# A nanobody on the surface of an archaeal UPF0146 protein

The surface this nanobody covers is a patchwork of helices, loops and a little strand, with aromatic side chains set among charged ones. It belongs to the archaeal UPF0146 protein KIH01_02890, and the sequence shown may be just one domain of that protein.

Target sequence: MAEFIEARYCNARKIVEIGVGRQVGVAVKLAEKIRAEIILTDINPDYFKSIKTRSNVRLVVNDIFNPNWKLYEGADLIYSIRPNPEVQKQIIEVAFKSGADSLLKVLSDEWPETDNKYMRHEVVNYKGVILHLFLNTVRQKDSR

Starting nanobody (VHH): EVQLVESGGGLVQAGGSLRLSCVASGITISGLQLAWYRQPPGNERDWVATIVGSDTFYADSVKGRFTVSRDNAKNTLYLQMNSLEPEDTATYYCWDATDKIWGQGTLVTVSS

The predicted pose of the binder on its target:
């Protein structure tokens, strides 16, 4: 997952993880490899006690169902590892509203969905790992 | 230089109406994903409404009372706010989600 994000989002300015919990491996690897501001979020601040920080990493308590929109503004990617099904839908919606893409790694019996026609669902097999990418397809018009 | 400039804020009585405007310069707004956000005093910024193409999306708290629209000839985004409540008191910002640019904000105060 981290290698896929590095390859596709190496020029990102801002990346947000939803529900980091105790699974910090992707975030730590990203923070070492890319210059983006990386925001790690969870509703439970106790999970942050074990996380080693870098200058490009922020740890923020946030609930995706009551989002602090200042956290998501200007994000290029919002990603999550094994979010609950209701959280999956909310992440895709928050990404749309923020002008960001979303990337989900889910359980093998789960299929993330959206009714939003502006969020194109791509299923990515990256080195045997299945990832669900939702691309914001609203394109900037050529300036005239 | 791309700029978004909001106007139309002010003091209004509960149950009243206001129309906010966001004039864009340095960019053509047709086809962009545009939005209104609001920041109540002492609180975080909240999503209000989004427009992209002919499609509109609203926060549940404003659905049926607020209408987002644009006039491509005037390069202007609008927010029509009806049946205003004291909880609608906030600084309102236009947002270009495509270019990731904010306006300066316009203050709306709804008195009871």

Residues are numbered sequentially along each chain, without an antibody numbering scheme. All structures here are predictions, and every effect on binding is computed from them rather than measured.

At the start, the binder's framework residues Y37 and W47 rest on target W69, while its R45 forms a salt bridge with target E73. Binder Q33 and F57 meet target F96, CDR2 lies against target K117 and Y118, and CDR3 runs past target G74. Each trial is compared with the current lead, initially this starting design.

## CDR2 beside target K117 and Y118

The first trial, V52W+D55Y, is predicted to destabilize the complex. In the lead, binder V52 packs against target Y118 and V138 and hydrogen-bonds to Y118 through its backbone. Binder D55 forms a salt bridge with target K117, and both packs and hydrogen-bonds with Y118. With aromatic rings at these two CDR2 positions, the binder has no reliable placement. Crowding and lost charge are both plausible causes, and the pair cannot separate them.

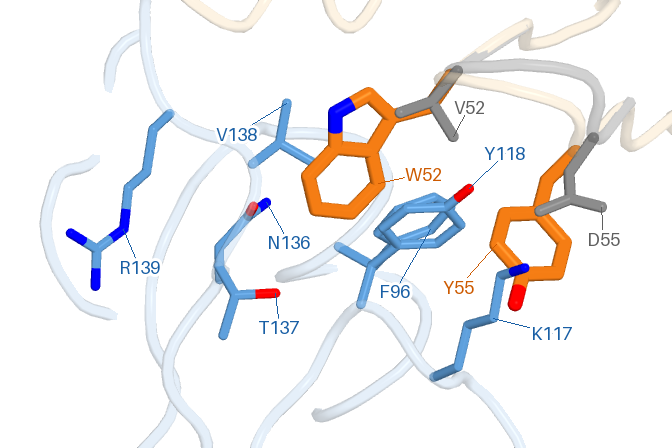
V52W+D55Y is overlaid on the earlier pose near target K117, Y118 and V138, with old side chains gray, new ones orange and target residues blue. Here and below, any dashes link polar atoms that lie close in one sampled model; the discussion ignores those that don't recur across predictions.

D55N is expected to be a weaker binder. Asparagine has nearly the shape of aspartate and can still make hydrogen bonds, but it has no charge to offer target K117. The binding pose again becomes uncertain, which suggests that the salt bridge helps hold CDR2 in place.

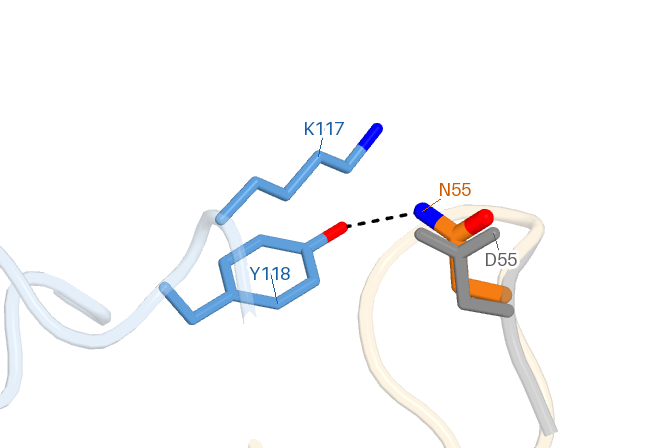
D55N is shown with target K117 and Y118.

## The loops around target F96 and V138

G31L leaves predicted binding essentially unchanged. This CDR1 glycine only grazes target V138, and leucine does no more. A hydrophobic side chain presumably gains little where it finds no surface to bury against. The lead keeps glycine.

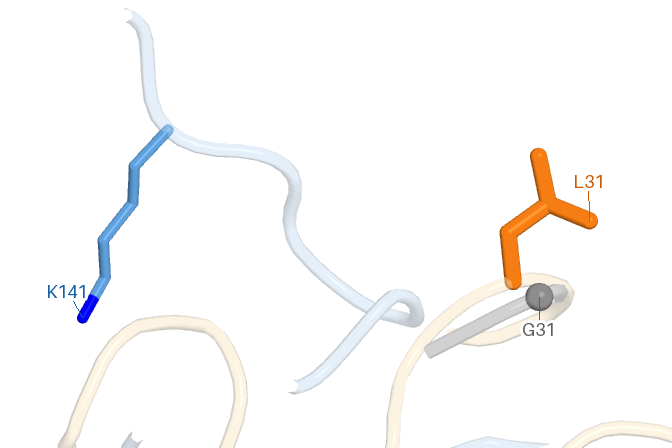
G31L is shown with target K141.

A97V, in CDR3, is predicted to stabilize the complex. The binder's alanine brushes target K97 and G99, and valine extends that light contact to target F96 and S98. Its additional methyl groups may fill a little spare room at the end of this target helix. The variant becomes the current lead.

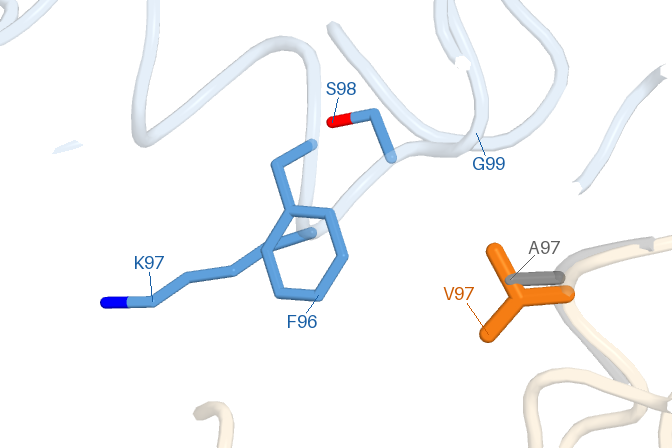
A97V is shown beside target F96, K97, S98 and G99.

With V52I, predicted binding is weaker. In the current lead, binder V52 packs against target F96 as well as Y118 and V138. Isoleucine keeps the latter two contacts but loses F96 and the backbone hydrogen bond to Y118. The site seems so closely fitted that one extra carbon shifts the loop, and valine stays.

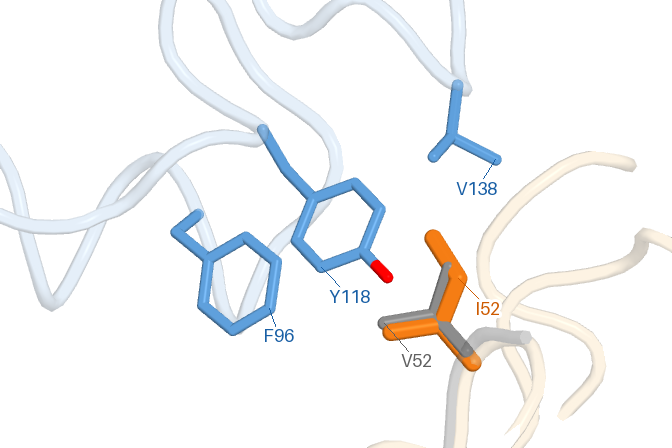
V52I is shown among target F96, Y118 and V138.

## CDR1 and CDR3 near target K141

I27L+D99E underperforms in silico. In CDR1, I27 makes glancing contact with target K141, whereas leucine has no consistent partner. In CDR3, D99 packs against that same lysine, whereas glutamate only skims target Q140. Both positions let go of K141, so either could be responsible.

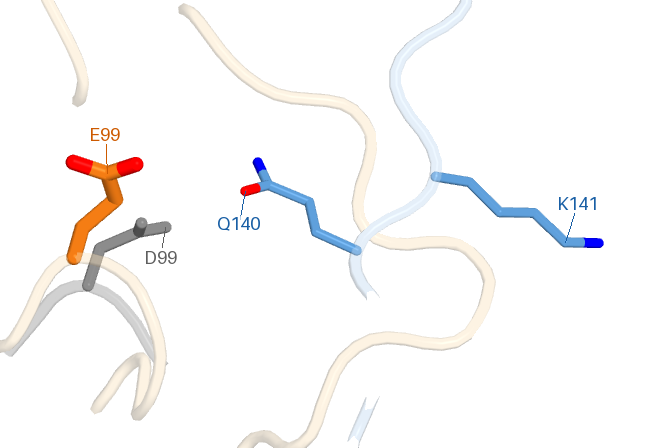
D99E is shown with target Q140 and K141.

D99E alone is also expected to hurt. Glutamate preserves the negative charge, yet the packing against target K141 disappears and nothing lasting replaces it. The shorter aspartate apparently fits better. This substitution could account for the previous result, leaving the effect of I27L unknown, and the lead takes neither.

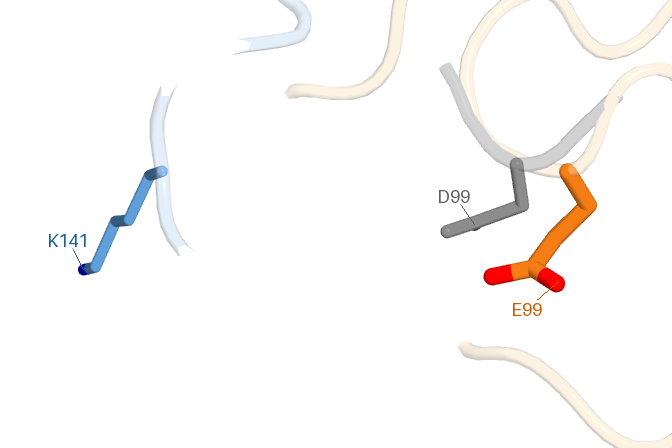
D99E is shown with target K141.

## The side chains facing target F96

V52W+V97Q is predicted to destabilize the complex severely. It replaces the valine fitted among target F96, Y118 and V138 with a large ring system, and the valine beside target S98 with a longer, polar chain. No dependable pose emerges. Since even isoleucine is unfavorable at binder position 52, tryptophan is a likely culprit, though glutamine may contribute.

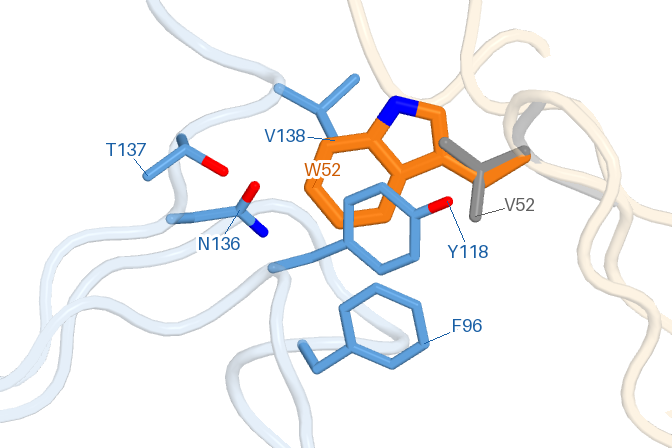
V52W is superimposed on the earlier pose, near target F96, Y118 and V138.

Q33M+V52W is expected to be a much weaker binder. In the lead, CDR1 residue Q33 hydrogen-bonds to the backbone of target F96 and packs against F96 and V138. Methionine has similar length but lacks the amide for that bond, and the variant cannot be placed with confidence. Every variant carrying V52W shares this problem, but the substitution is never tried alone, so the cost of Q33M remains unresolved. The lead is unchanged.

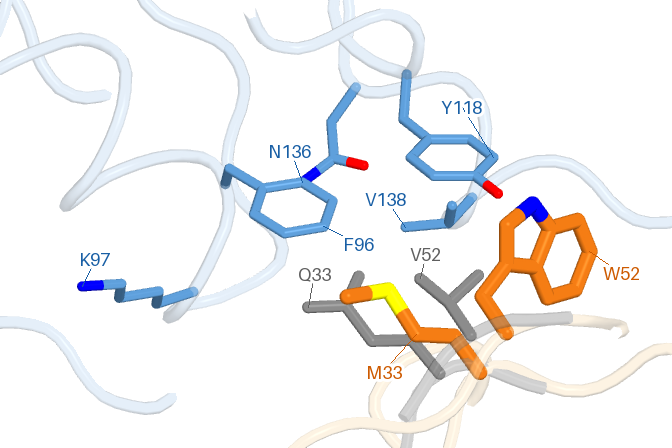
Q33M+V52W is shown with target F96, Y118 and V138.

## Around target Y118 and G74

G53Y+W95N outperforms the current lead in silico. In CDR2, G53 has no regular contact with the target, while tyrosine packs against target Y118. In CDR3, W95 lightly touches target G74, and asparagine gives up that contact. Elsewhere, binder V97 settles against target S98, while two hydrogen bonds vanish: from the binder's V52 backbone to target Y118, and from binder W102 to target E73.

The new aromatic contact may help, as may the removal of a bulky tryptophan, but neither substitution can take the credit alone. Both are carried forward.

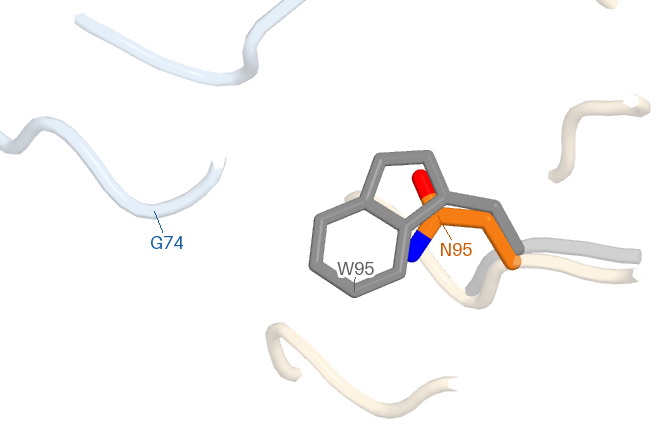
W95N is shown with target G74.

F57Y makes no appreciable difference to predicted binding. Either ring at this CDR2 position packs against target F96, and the added hydroxyl finds no hydrogen-bond partner on the target. The shared ring appears to do the work, and the lead retains phenylalanine.

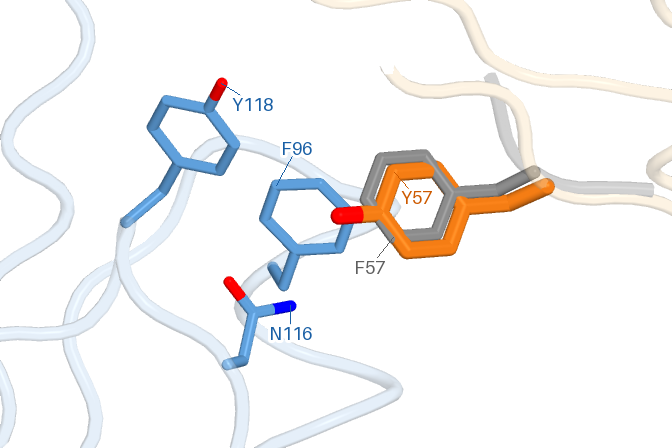
F57Y is shown with target F96, N116 and Y118.

D55Y is expected to hurt badly. Tyrosine cannot reproduce the aspartate's salt bridge to target K117, and its bulk may disturb the hydrogen bond and packing with target Y118. The model no longer settles on a convincing pose. Both the small asparagine and the large tyrosine are unfavorable here, which points to their shared lack of negative charge. D55 stays.

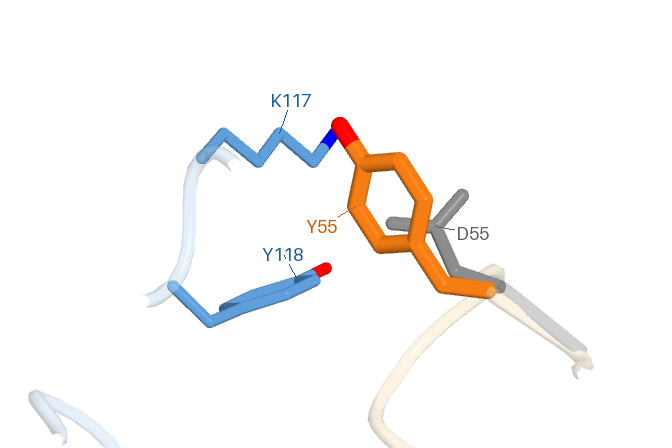
D55Y is laid over the earlier pose, beside target K117 and Y118.

## The margins of the loop contacts

With L32K, predicted binding is stronger. The CDR1 leucine makes only slight contact with target V138, and lysine keeps this while just reaching target S143. A flexible, charged side chain may suit a partly exposed position better, but no new salt bridge or hydrogen bond appears, and these faint contacts do not explain the gain. K32 joins the lead.

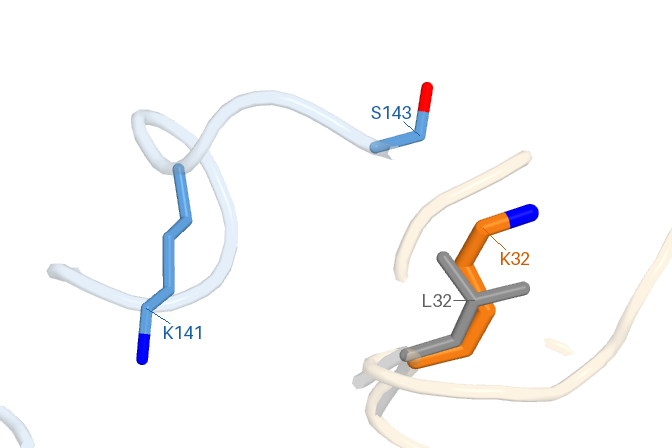
L32K is shown with target K141 and S143.

Y53T performs about as well as the current lead in silico. The binder's tyrosine packs against target Y118, whereas threonine hydrogen-bonds to it. A tyrosine on the target offers both a ring and a polar group, and the two ways of engaging it seem roughly equivalent here. Y53 is retained.

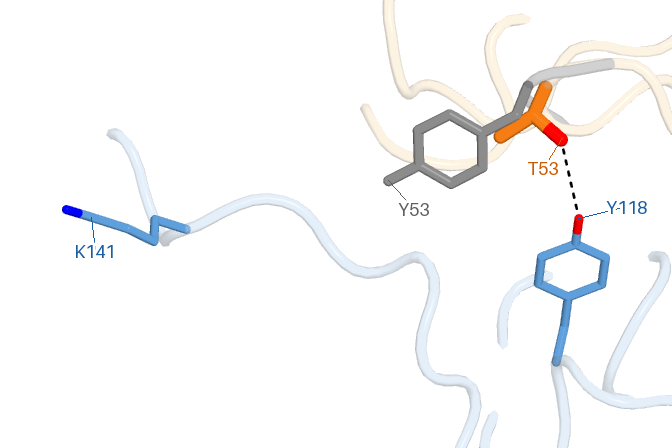
Y53T is shown with target Y118 and K141.

V97I is predicted to destabilize the complex. Isoleucine packs against target S98 just as valine does, and binder W102 even regains its hydrogen bond to target E73, so the contacts leave the decline unexplained. Valine outperforms both the smaller alanine and the larger isoleucine in these models, which suggests a narrow preference for size. The lead keeps V97.

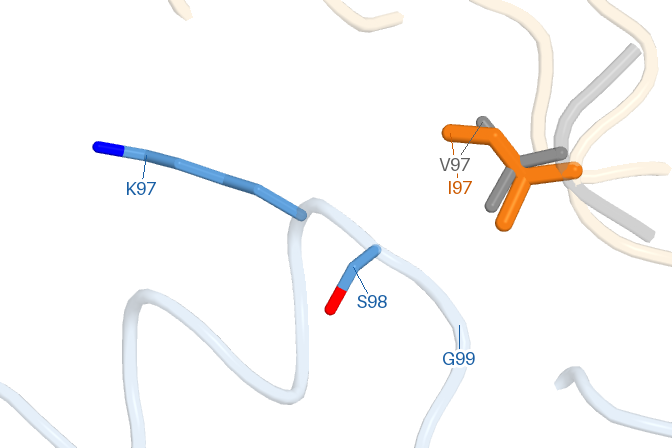
V97I is shown beside target K97, S98 and G99.

## The interface as a whole

The best design carries L32K+G53Y+W95N+A97V. It is expected to be a much stronger binder than the starting nanobody, and its interface is modelled with confidence.

Final sequence: EVQLVESGGGLVQAGGSLRLSCVASGITISGKQLAWYRQPPGNERDWVATIVYSDTFYADSVKGRFTVSRDNAKNTLYLQMNSLEPEDTATYYCNDVTDKIWGQGTLVTVSS

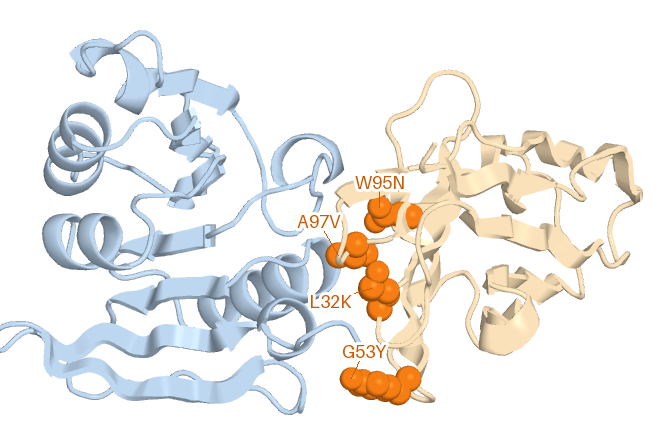
The final complex has the target in pale blue and the binder in pale orange, with side chains that differ from the start as orange spheres.

The predictions favor a closely fitted CDR2 against target F96, K117, Y118 and V138. Binder position 55 calls for a negative charge, supplied by aspartate, and position 52 for a compact valine. Position 57 accepts phenylalanine or tyrosine against target F96, and position 53 can engage target Y118 with either a ring or a small hydrogen-bonding side chain. In the other loops, the models prefer valine at 97, aspartate over glutamate at 99 and lysine over leucine at 32. Asparagine at 95 is supported only as part of a pair.

Other contacts hold the final model together without having been tested individually. Binder Q33 hydrogen-bonds to the backbone of target F96, and binder Y37 and W47 cover target W69. Binder R45 and K100 form salt bridges with target E73 and D76, respectively.

The changes to avoid, by these predictions, are removing the charge at binder position 55 and enlarging the side chains at 52, 97 or 99, where even one extra carbon is expected to weaken binding.